# Notebook: a nanobody on the polar, tryptophan-flanked face of a DUF4177 domain

The binder in this notebook covers a patch of the target built from a helix, the loop leading into it and a second, neighbouring loop. The patch is mixed in character: charged and amide side chains sit around a greasy recess lined by aromatic and aliphatic groups, and much of the loop backbone is exposed. The target is a DUF4177 domain-containing protein from Acidobacteriota, and the binder is a nanobody (VHH). All structures and outcomes here are computed predictions; nothing has been assayed.

Target sequence: MQFEYLVCQTQYSRVTFANGEWQGSVPLNAGDSQAALDSCPQVWDYLNQAGRAGWQLITAAHATITNEGQTSQVSYQLFLRRERMSDTSF

Starting binder sequence: QVQLQESGGGLVQAGGSLRLSCATSTHNLRAYTMAWFRQAPGKEREFVAVLWRNFDDTDYANSVKNRFTISRDNAKNTVYLQMNSLKPEDTAVYYCAASPKGIRDATASEFDNWGQGTQVTVSS

Predicted starting complex, target first:
């Protein structure tokens, strides 16, 4: 049995990155970081959508995000997996 | 506000195929739930297909299951509707719709952004 993995970063209640890719509909570099954050999916909505696609949450890890020279922010990494389907399977 | 433009409609004989395109102005198409709706004369706009944001999960109206396929090309920021085995009752104006929000069902009221529509006419 083979698995594939999805690792997400959160900030407060929002999923901001998934496998390194920004998850908001407003670009991160658009000059309004709060609007960019608010455009990211809520963690519970994201997890329910992921579950519909077969992803199972394995664990969450606390993380501290430190910007250069300042302020820790509350963050989590979420670790999800699902079974891989062969391209040639019925 | 994402801008949407449909193309690819036309006249086709029953049993034929068409591929509709929906060009989008976003550079982050993955962050949008995308859908196709259609409206026949004298009828309400009806759901056809949805591609849910983030995970490429899809759902279809029962009337088009196994005949229509929604897909996207993130490099071209374009959504497609492949329509096979077309029937006269598929005749309608087809609309592309987009939502940047975490919606939970694909009703028309959940979509903020719409294209102008493209006509599909299926002759018997």
């Amino acid at each position: 049995m083979q698995f594939e993995y999805l690792v997400c970063q959160t900030q407060y209640s929002r999923v901001t990155f998934a496998n390194g890719e920004w998850q908001g509909s407003v670009p991160l570099n658009a000059g309004d970081s709060q609007a960019a954050l608010d455009s990211c999916p809520q963690v519970w909505d994201y997890l329910n959508q992921a579950g519909r696609a077969g992803w199972q949450l394995i664990t969450a890890a606390h993380a501290t995000i430190t910007n250069e020279g300042q302020t820790s922010q509350v963050s989590y990494q979420l670790f999800l997996r699902r079974e891989r389907m062969s391209d040639t399977s019925f | 506000q994402v801008q949407l433009q449909e193309s690819g409609g036309g006249l086709v004989q029953a049993g034929g195929s068409l591929r509709l395109s929906c060009a989008t102005s976003t550079h982050n198409l993955r962050a949008y739930t995308m859908a196709w709706f259609r409206q026949a004369p004298g009828k309400e706009r009806e759901f056809v297909a949805v591609l849910w944001r983030n995970f490429d999960d899809t759902d279809y109206a029962n009337s088009v299951k196994n005949r229509f396929t929604i897909s996207r090309d993130n490099a071209k920021n374009t959504v497609y509707l492949q329509m096979n085995s077309l029937k006269p009752e598929d005749t309608a104006v087809y609309y592309c719709a987009a939502s940047p929000k975490g919606i939970r069902d694909a009703t028309a009221s959940e979509f903020d952004n719409w294209g102008q529509g493209t006509q599909v006419t299926v002759s018997s």

Residues are numbered sequentially along each chain as shown, not by an antibody scheme.

In the starting model, the binder's second loop (CDR2) does most of the work. Phe55 fills the recess formed by target residues Leu6, Tyr46, Gln49, Ala50, Ala53 and Trp55. Beside it, the binder's Asp57 and Asp59 both form salt bridges with target Arg52. CDR1 lies over the target loop around Glu21, Gly24 and Ser25, and Arg104 in CDR3 pairs with target Asp45. Each design below changes one residue of the incumbent, the best design so far.

## p.Arg30Asn

p.Arg30Asn in the binder is predicted to leave binding to the target about as it is, so the incumbent keeps Arg30. This CDR1 residue starts with a salt bridge to target Glu21. Asparagine has no charge to offer, and the model shows it making no steady contact. The likely inference is that this salt bridge contributes little to the predicted binding.

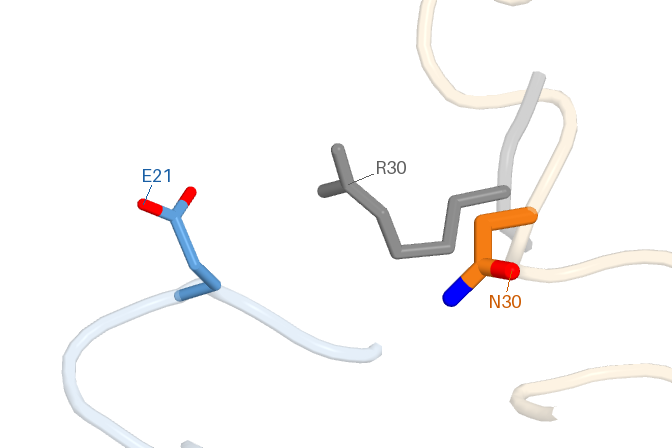
Close-up of p.Arg30Asn with target residue Glu21, showing the old side chain in gray, the new one in orange and the target in blue. Here and below, any dashes link polar atoms that lie close in one sampled model; the text follows the consensus of the predictions, so the two can differ.

## p.Arg53His

It is p.Arg53His that is being evaluated, and the resulting binder is predicted to be looser on the target than the incumbent. Arg53 stays. In CDR2, its side chain hydrogen-bonds to the backbone of target Gln23 and lies against Pro41. With histidine, the model does not settle on a trustworthy placement, so the new contacts cannot be read. Histidine is shorter than arginine, which may leave it less able to span these two loops.

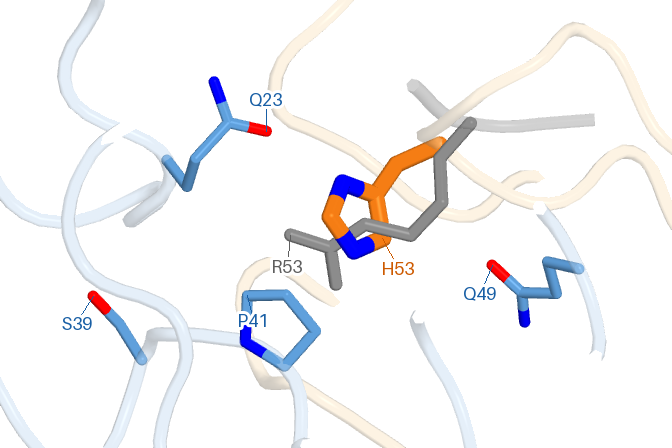
Close-up of p.Arg53His with target residues Gln23, Ser39, Pro41 and Gln49.

## p.Gly102Ser

p.Gly102Ser on the binder: predicted binding up vs. the incumbent. Ser102 is carried forward. Glycine at this CDR3 position has no side chain and only grazes target Asp45 and Gln49. Serine rests against Asp45. A small polar group probably suits this spot, adding contact beside an acidic residue without demanding much room.

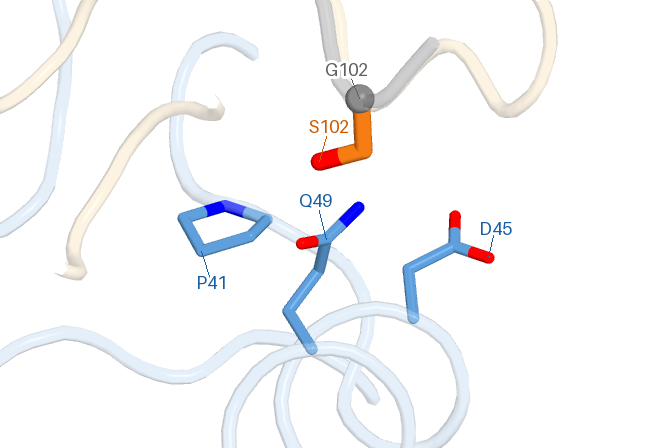
Close-up of p.Gly102Ser with target residues Pro41, Asp45 and Gln49.

## p.Tyr32Trp

p.Tyr32Trp in the binder is predicted to strengthen binding to the target, and Trp32 joins the incumbent. Both aromatic side chains, in CDR1, pack against target Ser25, so the listed contact is the same before and after. Tryptophan's larger surface may cover the serine better, but the contacts alone do not establish that.

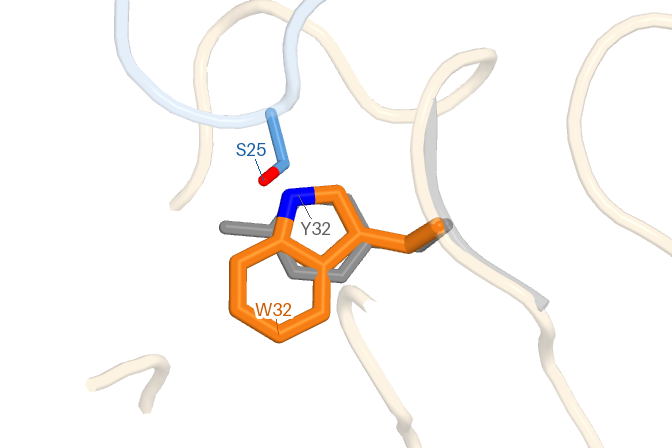
Close-up of p.Tyr32Trp with target residue Ser25.

## p.Asp57Asn

It is p.Asp57Asn that is being evaluated, and the resulting binder is predicted to be a far tighter binder of the target than the incumbent. Asn57 is carried forward. The CDR2 aspartate packs on target Arg52 and forms a salt bridge with it. Asparagine gives up that salt bridge but still packs on Arg52, and its side chain now hydrogen-bonds to both the side chain and the backbone of target Gln49.

Nearby contacts change too. The binder's Trp52 packs on Gln49, the Asn54 side chain bonds to the backbone of Gln23, and the backbone of Thr58 bonds to Arg52. Since Asp59 already supplies a negative charge to Arg52, a neutral amide facing Gln49 may be worth more here than a second acid.

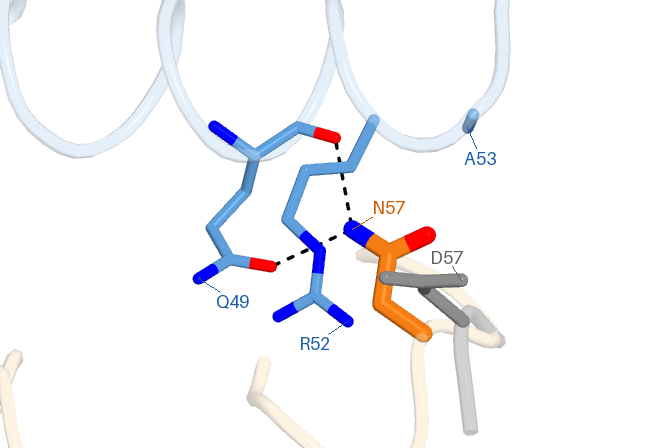
Close-up of p.Asp57Asn with target residues Gln49, Arg52 and Ala53.

## p.Thr58Tyr

p.Thr58Tyr on the binder: predicted binding flat vs. the incumbent, which keeps Thr58. This CDR2 residue touches target Arg52 through its backbone, and tyrosine preserves that hydrogen bond. The much larger side chain adds no listed contact, which fits a position where the side chain matters little.

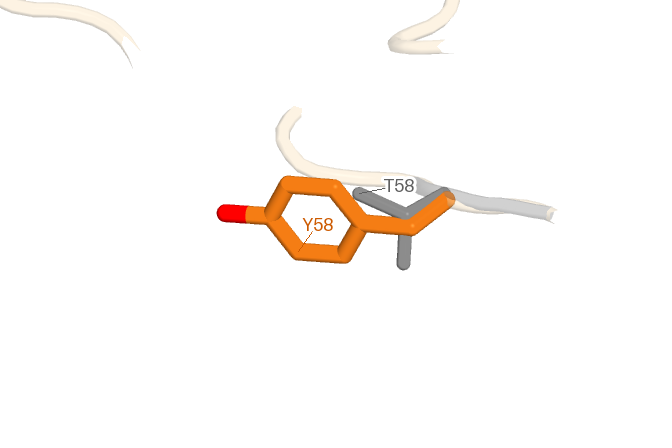
Close-up of p.Thr58Tyr, with no target residue close enough to be drawn.

## p.Arg53Glu

p.Arg53Glu in the binder is predicted to weaken binding to the target, so Arg53 stays. In the current incumbent, the arginine side chain hydrogen-bonds to the backbone of both Gln23 and Ser39 on the target and packs on Pro41. Glutamate makes only slight contact with Pro41. Binder residue Ala31 also loses its packing on Gly24, and Asn54 loses its hydrogen bonds to Gln23. Glutamate is shorter and carries the opposite charge; either difference could explain the lost bonds.

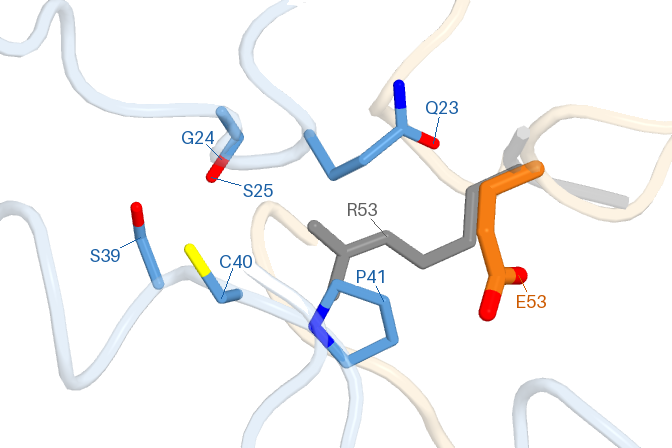
Close-up of p.Arg53Glu with target residues Gln23, Gly24, Ser25, Ser39, Cys40 and Pro41.

## p.Pro100Ser

It is p.Pro100Ser that is being evaluated, and the resulting binder is predicted to be about as tight on the target as the incumbent. Pro100 is kept. This CDR3 residue uses its backbone to hydrogen-bond target Ser25; serine loses that bond and merely comes near Ser25 and Ser39.

Elsewhere there is a trade. Arg30 regains its salt bridge with Glu21, and Ser102 moves from Asp45 to Gln42, where it packs and hydrogen-bonds to the backbone. Against that, Ala31 no longer packs on Gly24, and Asn54 drops its bond to the Gln23 backbone. The gains and losses plausibly cancel.

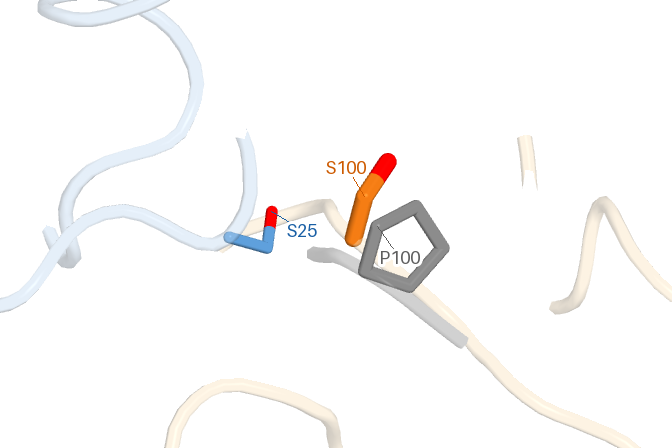
Close-up of p.Pro100Ser with target residue Ser25.

## p.Asn57Ser

p.Asn57Ser on the binder: predicted binding down vs. the incumbent, so Asn57 remains. Serine still packs on target Arg52, but both hydrogen bonds to Gln49 vanish, as does the one from the Thr58 backbone to Arg52. The Arg30 salt bridge with Glu21 returns, and Trp52 packs on Arg52, without rescuing the prediction. Serine is polar but shorter than asparagine and has no amide, so it probably cannot replace the Gln49 contacts.

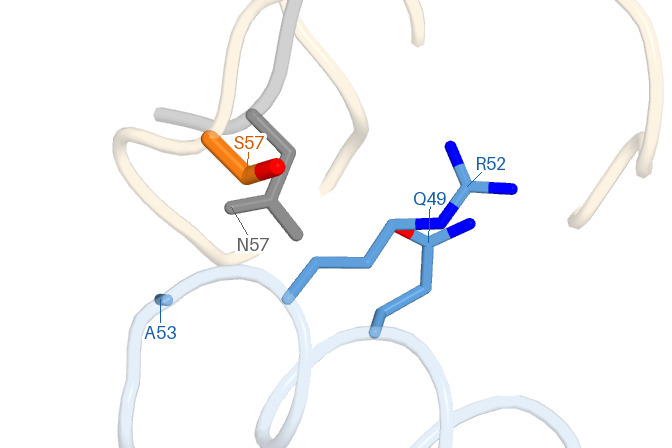
Close-up of p.Asn57Ser with target residues Gln49, Arg52 and Ala53.

## p.Asn57Arg

p.Asn57Arg in the binder is predicted to weaken binding to the target by a large margin, and the incumbent again keeps Asn57. Arginine retains a hydrogen bond to the Gln49 side chain and packs on Arg52 and Ala53. However, it places one positive charge close to another, that of target Arg52. The bond to the Gln49 backbone is gone, along with the supporting contacts from Trp52 to Gln49, Asn54 to Gln23 and Thr58 to Arg52. Charge repulsion is the likely problem, perhaps compounded by arginine's bulk.

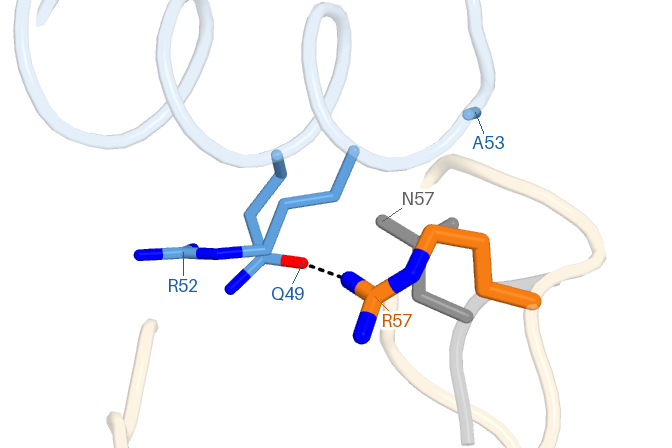
Close-up of p.Asn57Arg with target residues Gln49, Arg52 and Ala53.

## p.Asp59Leu

It is p.Asp59Leu that is being evaluated, and the resulting binder is predicted to be far looser on the target than the incumbent. Asp59 stays. Its salt bridge with target Arg52 has no counterpart in leucine, which makes no steady contact. Asn57 also loses its packing on Arg52 and its bond to the Gln49 backbone, and the Thr58 backbone lets go of Arg52. An uncharged, greasy side chain cannot balance the arginine's charge, which probably accounts for much of the drop.

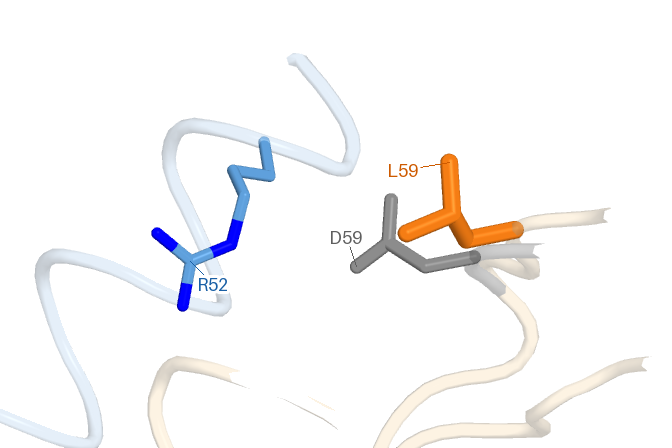
Close-up of p.Asp59Leu with target residue Arg52.

## p.Arg104Leu

p.Arg104Leu on the binder: predicted binding far down vs. the incumbent, which retains Arg104. The CDR3 arginine forms a salt bridge with target Asp45, while leucine finds no steady contact. The disturbance reaches further: Asp59 loses its salt bridge with Arg52, and the backbone bonds from Thr58 to Arg52 and from Pro100 to Ser25 disappear. New contacts from Arg30 to Glu21 and Asn57 to Ala53 do not compensate. Leaving Asp45 without a positive partner is the simplest explanation.

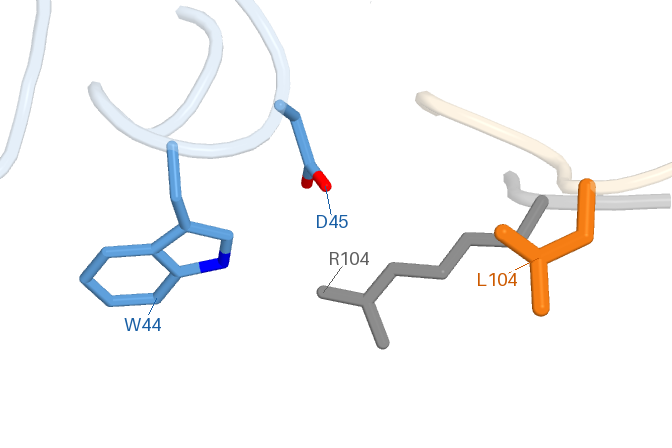
Close-up of p.Arg104Leu with target residues Trp44 and Asp45.

## p.Phe55Lys

p.Phe55Lys in the binder is predicted to weaken binding to the target severely, so Phe55 stays. The phenyl ring of this CDR2 residue packs against Leu6, Tyr46, Gln49, Ala50 and Trp55 in the target's recess. With lysine, the model gives no reliable placement, and no replacement contacts can be described. Putting a charged, flexible chain where an aromatic ring was buried among largely nonpolar groups is a likely cause.

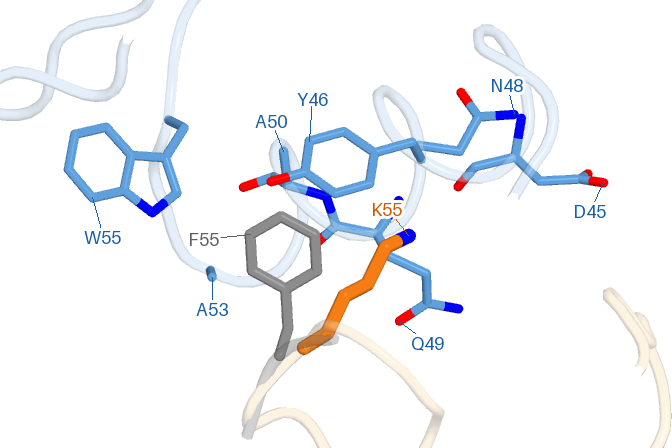
Close-up of p.Phe55Lys, with the variant laid onto the earlier design's pose and target residues Asp45, Tyr46, Asn48, Gln49, Ala50, Ala53 and Trp55.

## p.Pro100Gly

It is p.Pro100Gly that is being evaluated, and the resulting binder is predicted to be tighter on the target than the incumbent. Gly100 is carried forward. Glycine keeps the backbone hydrogen bond to target Ser25 that serine lost here. Ser102 shifts from Asp45 to pack on Pro41 and Gln42, and its side chain bonds to the Gln42 backbone. Ala31's packing on Gly24 and Asn54's bond to the Gln23 backbone are lost.

The serine variant also brought Ser102 to Gln42; only glycine combines that shift with the retained Ser25 bond. This pairing may explain the gain, helped perhaps by glycine's small size.

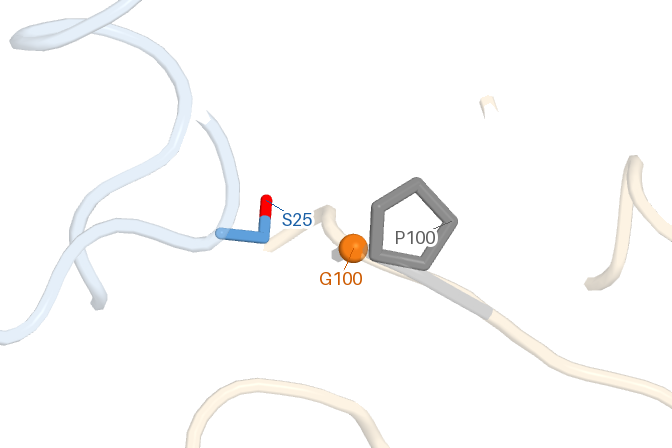
Close-up of p.Pro100Gly with target residue Ser25.

## p.Asn28Thr

p.Asn28Thr on the binder: predicted binding flat vs. the incumbent, which keeps Asn28. The asparagine side chain, in CDR1, hydrogen-bonds to the backbone of target Gly24. Threonine loses this bond and only skims Ser25. The bond therefore appears to add little to the prediction.

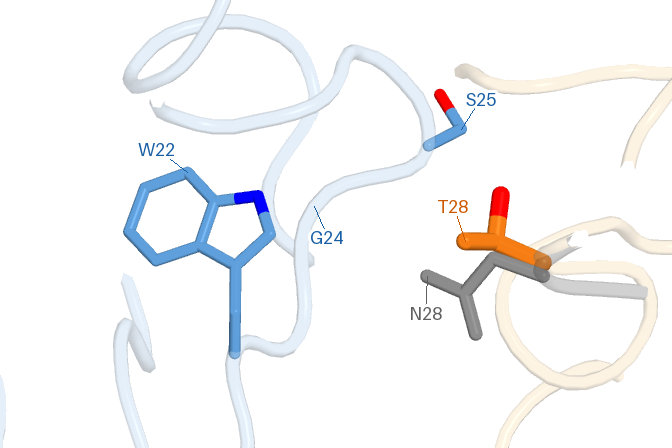
Close-up of p.Asn28Thr with target residues Trp22, Gly24 and Ser25.

## p.Thr58Glu

p.Thr58Glu in the binder is predicted to leave binding to the target about as it is, and Thr58 is retained. The backbone hydrogen bond to target Arg52 survives. Glutamate's negative charge gains no listed salt bridge with that arginine, in keeping with a side chain that plays little part in the contact.

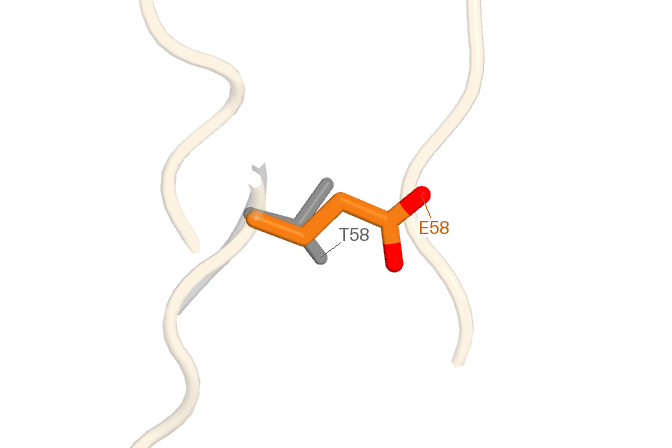
Close-up of p.Thr58Glu, with no target residue close enough to be drawn.

## p.Asn28Gln

It is p.Asn28Gln that is being evaluated, and the resulting binder is predicted to be about as tight on the target as the incumbent. Asn28 is kept. Glutamine carries the same amide on a longer chain; it preserves the bond to the Gly24 backbone and adds packing on target Pro27. That extra touch brings no predicted benefit, and the contacts do not show why.

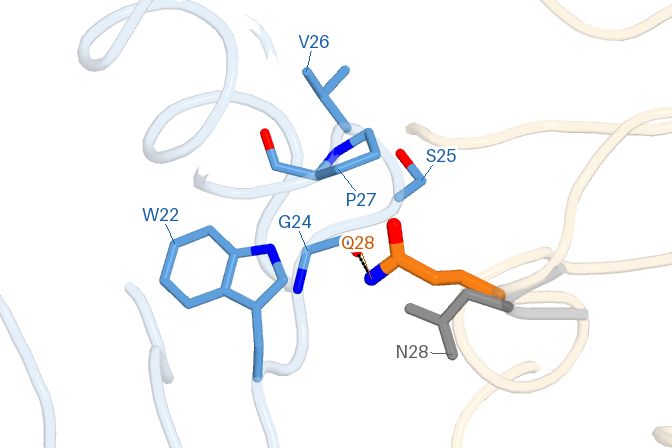
Close-up of p.Asn28Gln with target residues Trp22, Gly24, Ser25, Val26 and Pro27.

## p.Asn28Arg

p.Asn28Arg on the binder: predicted binding flat vs. the incumbent, so Asn28 remains. Arginine's side chain hydrogen-bonds to the backbone of both Trp22 and Gly24 on the target, one partner more than asparagine has. The additional bond does not improve the prediction, perhaps because this edge of the interface carries little weight.

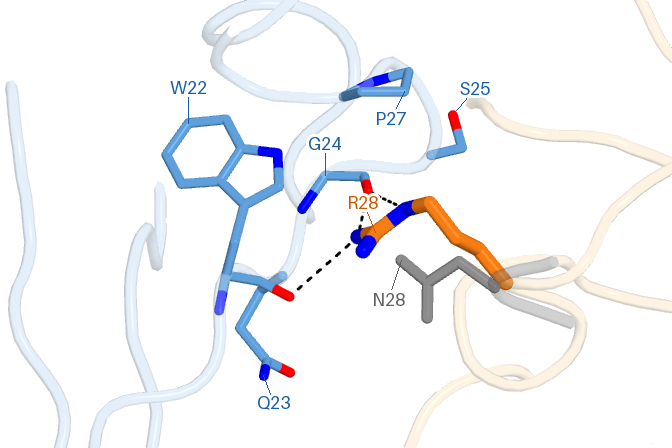
Close-up of p.Asn28Arg with target residues Trp22, Gln23, Gly24, Ser25 and Pro27.

## The overall best design

The best design is the incumbent carrying p.Gly102Ser, p.Tyr32Trp, p.Asp57Asn and p.Pro100Gly. It is predicted to bind far more tightly than the starting binder, with a confidently modelled interface. Ser102 now packs on Pro41 and Gln42 and hydrogen-bonds to Asp45 as well as to the Gln42 backbone.

Final binder sequence: QVQLQESGGGLVQAGGSLRLSCATSTHNLRAWTMAWFRQAPGKEREFVAVLWRNFDNTDYANSVKNRFTISRDNAKNTVYLQMNSLKPEDTAVYYCAASGKSIRDATASEFDNWGQGTQVTVSS

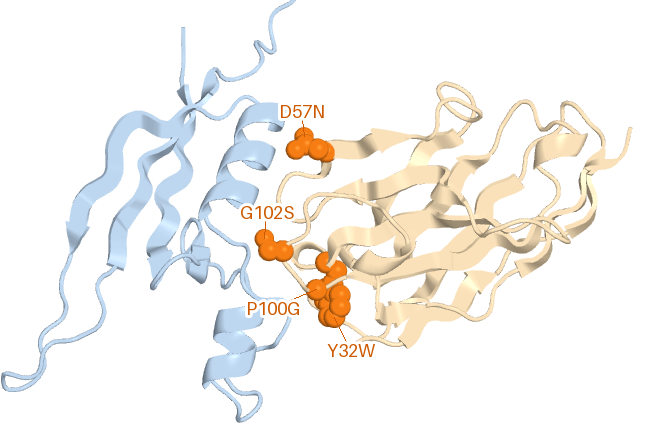
The whole final complex, with the target in pale blue, the binder in pale orange and the side chains that differ from the start as orange spheres.

## What this target wants from a binder

The predictions favor a CDR2-centred interface with an aromatic side chain at position 55, set into the recess around target Tyr46, Ala50 and Trp55. Lysine is heavily disfavored there. Two charge pairs also look essential: an acid at 59 facing target Arg52, and a base at 104 facing Asp45. Only leucine was tried at each, so the need for charge is better supported than the choice of one particular charged residue.

Position 57 favors asparagine, whose amide can serve Gln49 while packing on Arg52. Aspartate and serine are predicted to be weaker, and a positive charge beside Arg52 is best avoided. Position 53 favors a long, positively charged arginine that reaches the loop backbone at Gln23 and Ser39; histidine and glutamate both fare worse.

Smaller adjustments help around Ser25 and Pro41 to Asp45: tryptophan at 32, serine at 102 and glycine at 100. The reasons for these gains are less certain. Positions 28, 30 and 58 tolerate the changes tried, even when a hydrogen bond or salt bridge comes or goes. An added contact at the rim is therefore a poor guide by itself; the predictions reward filling the recess, matching the charges of Arg52 and Asp45, and satisfying Gln49.